# Side-chain replacements in a minibinder against chorismate mutase

Target, chorismate mutase from Aliikangiella (possibly a single domain): MKEPEANNTHSDLDELRKAIDRIDEKLINLLTQRSNCVEKIAEIKCHSKVSIYDSERENKILQAVTENNPTKYQSVDMANIFHAILRAGLNQQLLYRSEHIDD

Starting minibinder, 71 residues: MSENEIILEIMKKLVEKADDEESSAEVYDLIYDIASKTEDPEFKERLSELLDKIGDKYVKYRREKKAKEQQ

Computed backbone of the complex, before any changes:
Amino acid sequence: MKEPEANNTHSDLDELRKAIDRIDEKLINLLTQRSNCVEKIAEIKCHSKVSIYDSERENKILQAVTENNPTKYQSVDMANIFHAILRAGLNQQLLYRSEHIDD
Amino acid sequence: MSENEIILEIMKKLVEKADDEESSAEVYDLIYDIASKTEDPEFKERLSELLDKIGDKYVKYRREKKAKEQQ
Repeated sequence: MKEPEANNTHSDLDELRKAIDRIDEKLINLLTQRSNCVEKIAEIKCHSKVSIYDSERENKILQAVTENNPTKYQSVDMANIFHAILRAGLNQQLLYRSEHIDD
Repeated sequence: MSENEIILEIMKKLVEKADDEESSAEVYDLIYDIASKTEDPEFKERLSELLDKIGDKYVKYRREKKAKEQQ
């Protein structure tokens, strides 16, 4: 029997950190897919000269992630995470428009 | 003057004073953070209008900066 509960804790932490790394790879892949959709949205909005910021759409997304939050995160933390995702999407759309508005 | 009206007046001045890509992006972030947190629909609509204006300035200044970098 090993004395070291610390030794077992260290190995258990390493396994969980590896699992988190794999989950993070999936998160990056999903954000990639999301950004591909946002690029298509940016193209449509640029050609139609529609406003980039859509408060009704953003409220709907934020409401969906907070009202029935299935995660262990607090709902305010979920809102902050998606707030950052949405803001990055807006920046993506602003950058697209800066490159293509005259096209 | 209500707190929302004071905030709107401050944001309007910041939109007017933004004069490059970086300041426009900073003002966009400030207005976006307020707009995303308020539940007052009239206040949110007024902030959305300011987001459109500062977004247009950001696009303009980014294009100007890119044109200078290509010289």

The site was a mostly helical target surface mixing leucines (Leu90, Leu94, Leu95) with polar and charged residues (Glu58, His83, Arg87, Ser98), along with loop residues such as Tyr53 and Asp102. The binder met it with helices 2 and 3. Nothing was assayed: all structures and effects on binding were model predictions. Each step was compared with the parent, the best design up to that point.

## p.Ala25Leu and p.Asp29Phe

Computed binding went up with this pair, and both replacements were kept. On helix 2, Asp29 had formed a salt bridge with target Arg87, whereas Phe29 lay against target Arg87, Leu90, Asn91 and Leu94. Position 25 only grazed the target before and after. Covering the leucines plausibly outweighed the lost ion pair, though this step did not separate the two replacements.

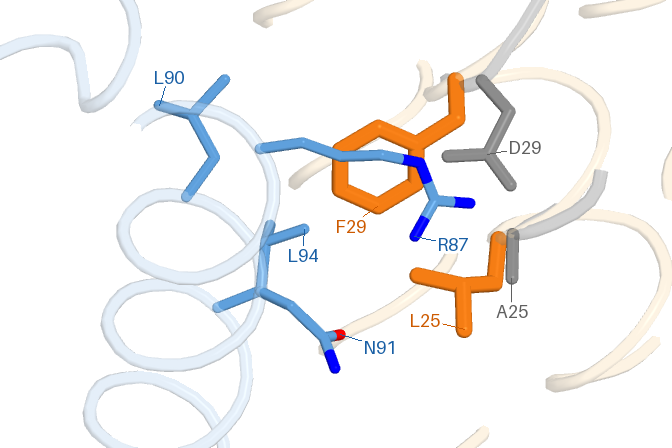
p.Asp29Phe and p.Ala25Leu, with old side chains in gray, new ones in orange, and target Arg87, Leu90, Asn91 and Leu94 in blue. Each close-up shows one of several predicted models, with close polar atoms joined by dashes; the text counts only contacts that most of the models share.

## p.Tyr32Trp

This replacement made a better predicted binder and became the parent. Like tyrosine, Trp32 on helix 2 hydrogen-bonded to target Glu58 and packed against target Tyr53, His83, Arg87 and Leu90, but it also reached target Leu86. The larger indole ring probably filled more space while still supplying a hydrogen-bond donor.

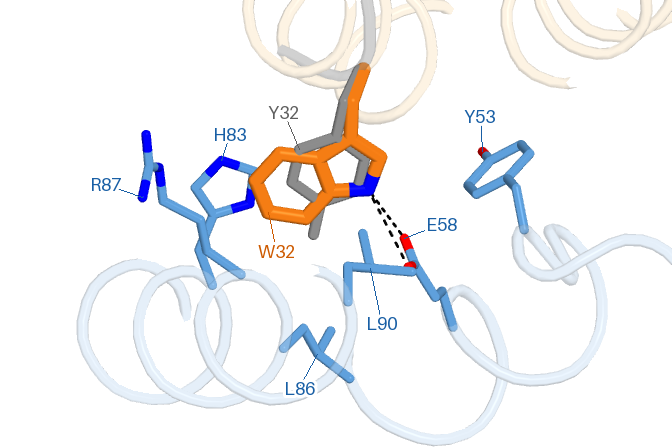
p.Tyr32Trp with target Tyr53, Glu58, His83, Leu86, Arg87 and Leu90.

## p.Leu25Ile

Computed binding was essentially unchanged, so Leu25 stayed. Both isomers merely brushed target Asn91 and Leu94, which suggested that branching mattered little at this edge.

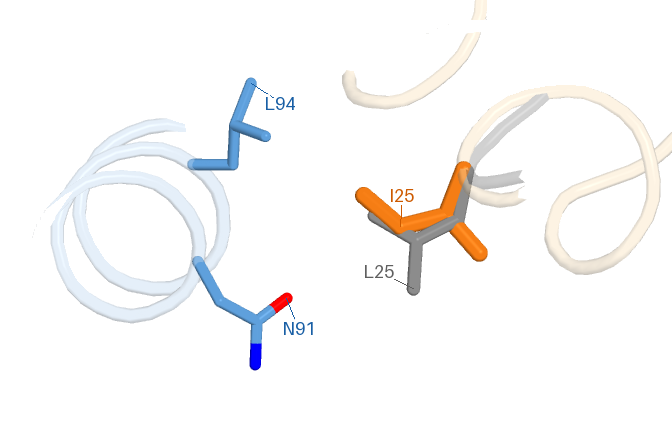
p.Leu25Ile beside target Asn91 and Leu94.

## p.Phe29Leu and p.Arg63Asn

The result was a much poorer predicted binder, and it was discarded. No reliable bound arrangement emerged, so new contacts could not be read. The pair removed the Phe29 ring and shortened Arg63 on helix 3, which had hydrogen-bonded to the backbone of target Ser98 and packed against target Ile101. Either loss could have been responsible.

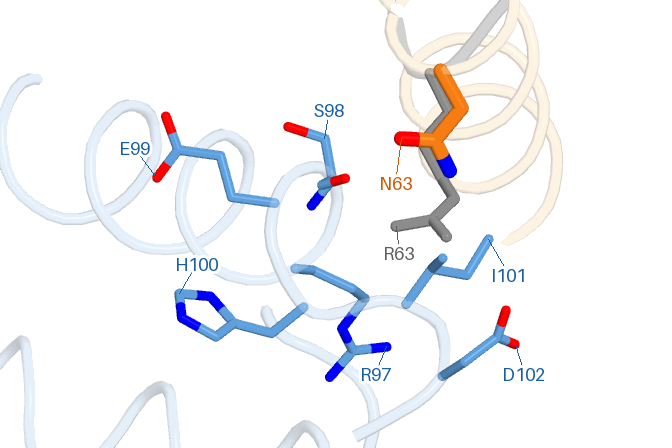
p.Arg63Asn and the target stretch from Arg97 to Asp102.

## p.Arg62Lys and p.Arg63Glu

Computed binding went down sharply, and the parent was retained. Lys62 on helix 3 still packed against target Leu95 and Ser98 but lacked arginine's hydrogen bond to that serine. Glu63 lost the contacts of Arg63 and placed a negative charge near target Asp102. Repulsion and lost hydrogen bonds may both have contributed.

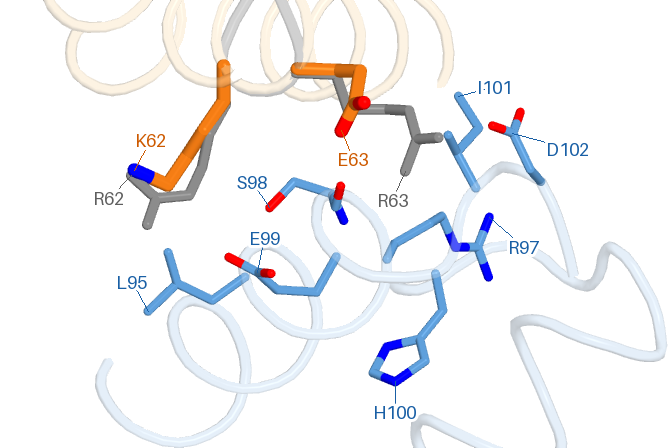
p.Arg63Glu and p.Arg62Lys with target Leu95, Ser98, Ile101 and Asp102.

## p.Lys66Ala

The variant was a poorer predicted binder and was dropped. Lys66 on helix 3 had only skimmed target Glu99; alanine made no lasting contact, while binder Arg63 gained hydrogen bonds to the target backbone. These contacts did not readily explain the decline, though longer-range attraction to Glu99 may have been lost.

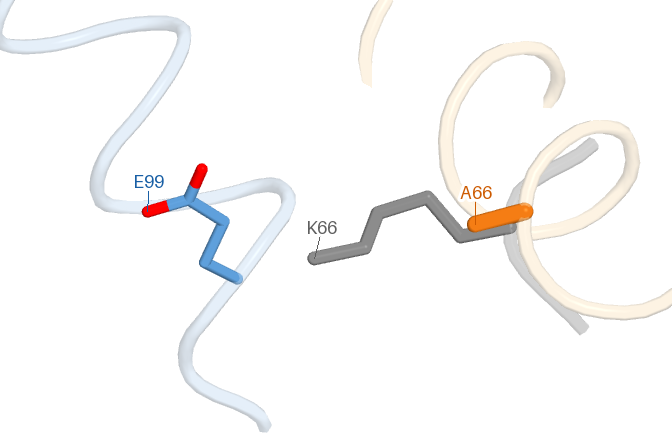
p.Lys66Ala near target Glu99.

## p.Ser48Ala and p.Tyr58Phe

Together these raised computed binding, and both passed into the parent. Each removed a hydroxyl from helix 3. Ala48 rested on target Tyr53 as serine had, while Phe58 contacted target Leu95 in addition to the Leu94 that tyrosine had covered. Less polar side chains probably suited these surfaces, but their individual shares were unresolved.

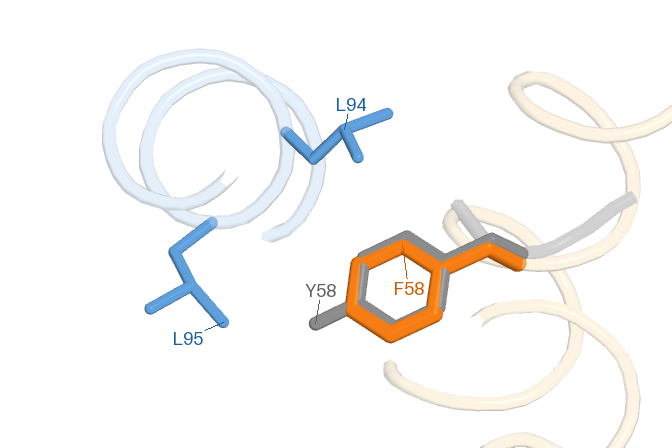
p.Tyr58Phe against target Leu94 and Leu95.

## p.Phe58Lys

A large fall in computed binding followed, so Phe58 remained. Lysine made only glancing contact with target Leu94 and Leu95, where the ring had packed. Binder Phe29 also lost target Leu94, Arg62 its hydrogen bond to target Ser98, and Arg63 the parent's salt bridge to target Asp102. A flexible, charged side chain appeared ill-suited to the leucines and seemed to unsettle neighboring contacts.

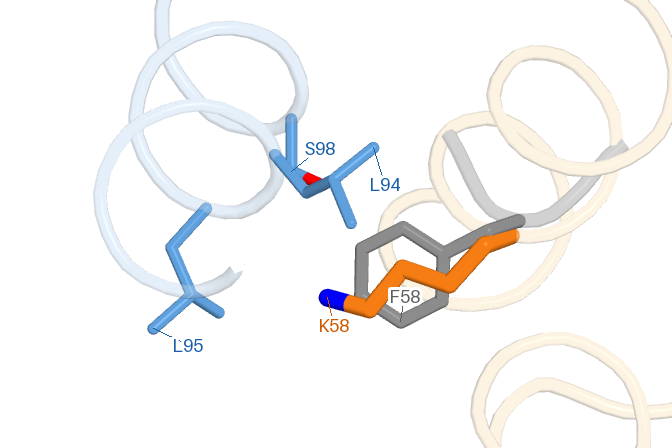
p.Phe58Lys with target Leu94, Leu95 and Ser98.

## p.Phe29Leu and p.Trp32Asn

This combination gave a far poorer predicted binder and was set aside. The model could not place it on the target with confidence. Both rings that had covered target Arg87 and Leu90 were gone, along with the indole's hydrogen bond to target Glu58, and the smaller substitutes presumably could not fill that space.

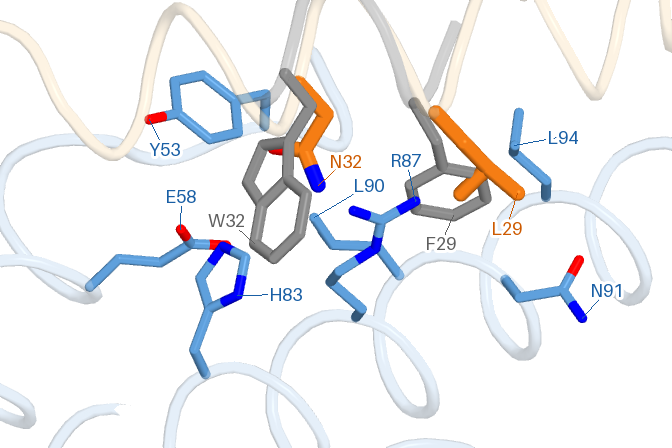
p.Trp32Asn and p.Phe29Leu with target Tyr53, Glu58, His83, Arg87, Leu90 and Leu94.

## p.Phe29Leu and p.Phe58Leu

Computed binding dropped steeply, and neither leucine was kept. Leu29 touched only target Arg87, and Leu58 held target Leu94 but not Leu95. Binder Lys66 also lost the salt bridge it made with target Glu99 in the parent. Hydrophobicity alone seemed insufficient; the reach of a ring probably mattered at one or both positions.

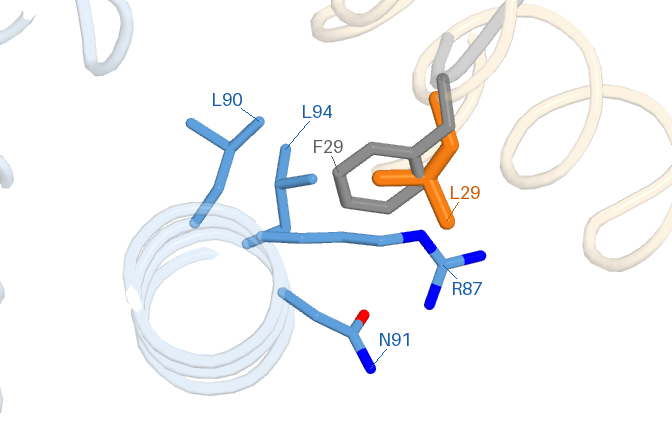
p.Phe29Leu with target Arg87, Leu90, Asn91 and Leu94.

## p.Trp32Lys and p.Ala35Leu

The design became a much poorer predicted binder, leaving the parent in place. Lys32 formed a salt bridge with target Glu58 but gave up target His83, Leu86 and Arg87. Leu35, also on helix 2, packed against target Tyr53, which alanine had scarcely reached. Binder Asp33 lost its hydrogen bond to target His83. The new contacts apparently did not repay the missing indole, although crowding by Leu35 was also possible.

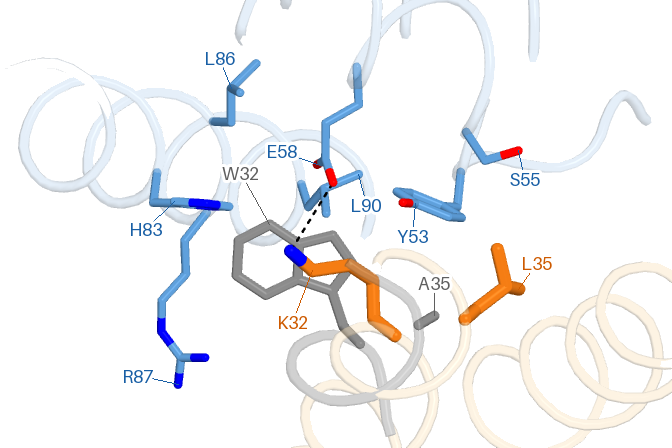
p.Trp32Lys and p.Ala35Leu with target Tyr53, Glu58, His83, Leu86, Arg87 and Leu90.

## p.Phe29Thr and p.Arg63Gln

Computed binding went down by a wide margin, and the pair was rejected. Thr29 retained only target Arg87. Gln63 preserved the hydrogen bond to the backbone of target Ser98, but lost the packing against target Ile101 and, being neutral, the salt bridge to target Asp102. Either position could have accounted for the decline.

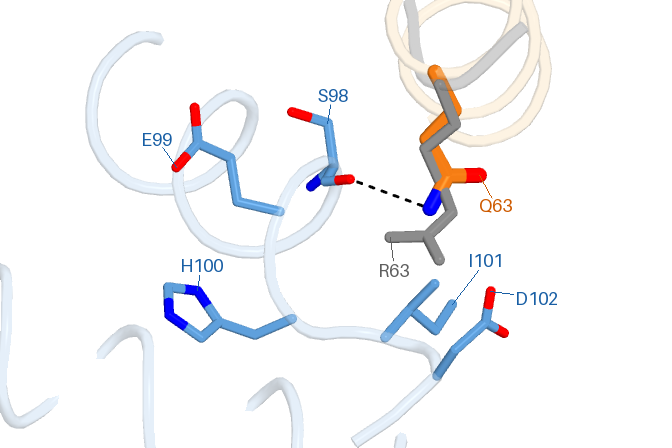
p.Arg63Gln with target Ser98, Ile101 and Asp102.

## p.Phe29Asp and p.Trp32Tyr

Restoring these starting residues produced a far poorer predicted binder, which was not pursued. Asp29 regained its salt bridge to target Arg87 but left target Leu90, Asn91 and Leu94. Tyr32 kept the hydrogen bond to target Glu58 without packing against target His83 or Leu86. Reduced coverage was the likely cost.

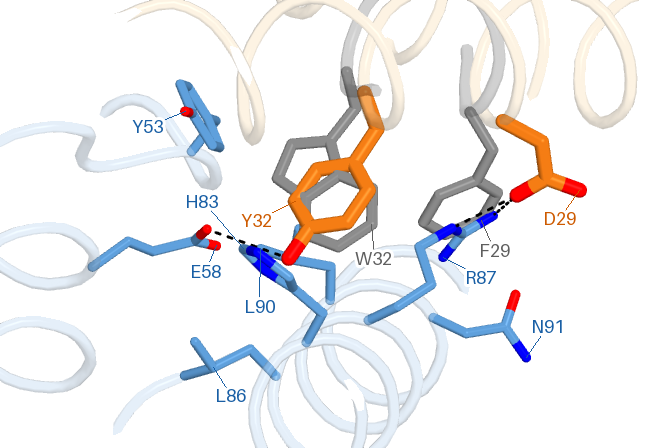
p.Trp32Tyr and p.Phe29Asp with target Tyr53, Glu58, His83, Leu86, Arg87 and Leu90.

## p.Tyr28His and p.Val59Ile

Computed binding fell heavily, so the parent stood. His28 on helix 2 touched target Leu90 as well as the Leu94 that tyrosine had contacted, and Ile59 on helix 3 met target Arg97 and Ser98 just as valine had. Binder Phe29 lost target Leu94, but the contacts otherwise offered little explanation for so large an effect.

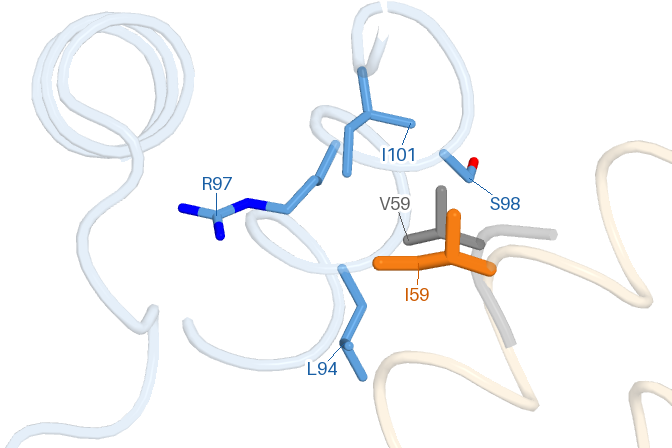
p.Val59Ile with target Leu94, Arg97, Ser98 and Ile101.

## p.Phe29Asp

On its own, this replacement made a much poorer predicted binder, and it was not adopted. The salt bridge to target Arg87 again displaced the ring's broad packing. Binder Trp32 also lost target Leu86, and Asp33 its hydrogen bond to target His83. This isolated the importance of Phe29, whose ring may also have steadied its neighbors.

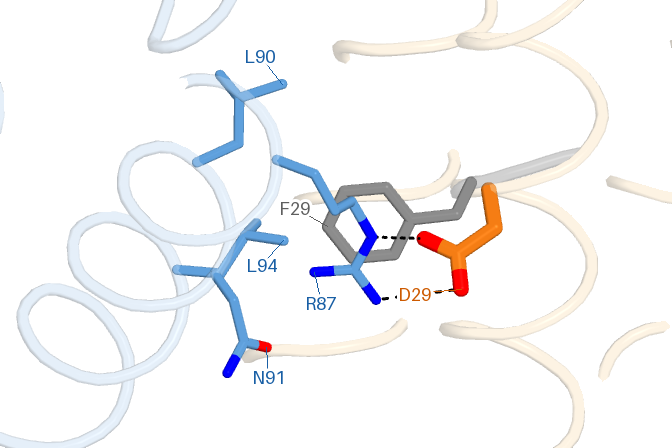
p.Phe29Asp with target Arg87, Leu90, Asn91 and Leu94.

## p.Phe29Lys

Computed binding went down greatly, and Phe29 was retained. Lys29 packed only against target Arg87, itself positively charged, and binder Asp33 again lost its hydrogen bond to target His83. Since neither charge could substitute for the ring, lost coverage of target Leu90 and Leu94 was the simplest shared explanation.

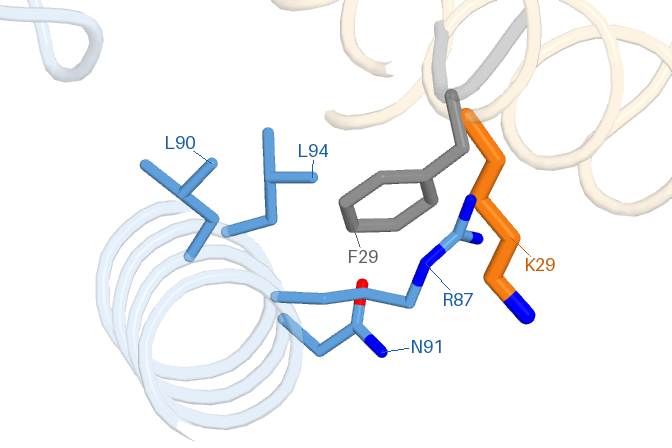
p.Phe29Lys with target Arg87, Leu90, Asn91 and Leu94.

## Final design

The best design was the parent formed at the seventh step, carrying p.Ala25Leu, p.Asp29Phe, p.Tyr32Trp, p.Ser48Ala and p.Tyr58Phe. It was a far better predicted binder than the start, with a confidently modelled interface.

Final sequence: MSENEIILEIMKKLVEKADDEESSLEVYFLIWDIASKTEDPEFKERLAELLDKIGDKFVKYRREKKAKEQQ

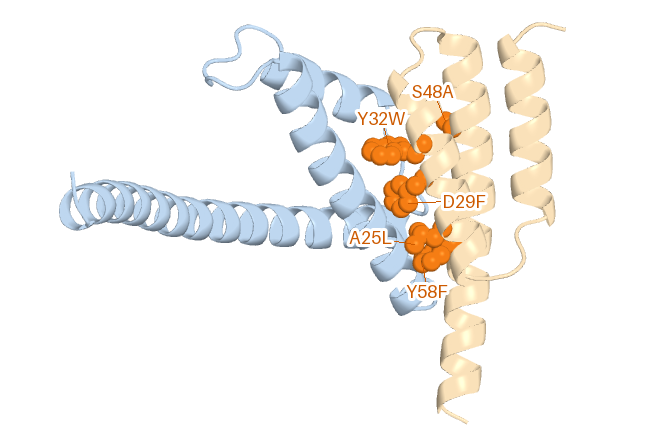
The whole final complex, with the target in pale blue, the binder in pale orange, and side chains differing from the start as orange spheres.

## What the target wanted from a binder

The predictions favored aromatic rings at three binder positions: phenylalanine at 29 across target Arg87, Leu90 and Leu94; tryptophan at 32, reaching target Leu86 and hydrogen-bonding to target Glu58; and phenylalanine at 58 over target Leu94 and Leu95.

Along helix 3, they favored positive charge near the target's acidic residues, with Lys66 facing target Glu99 and Arg63 facing target Asp102, while Arg62 hydrogen-bonded to target Ser98. Neither arginine was tested alone, nor were Tyr28, Val59 or Ala48, so the case for keeping them was less direct. Position 25 accepted leucine or isoleucine.

The changes to avoid, on these predictions, were shrinking the three rings, placing an acid near target Asp102, and trading aromatic packing for a charged side chain, even one that gained a salt bridge.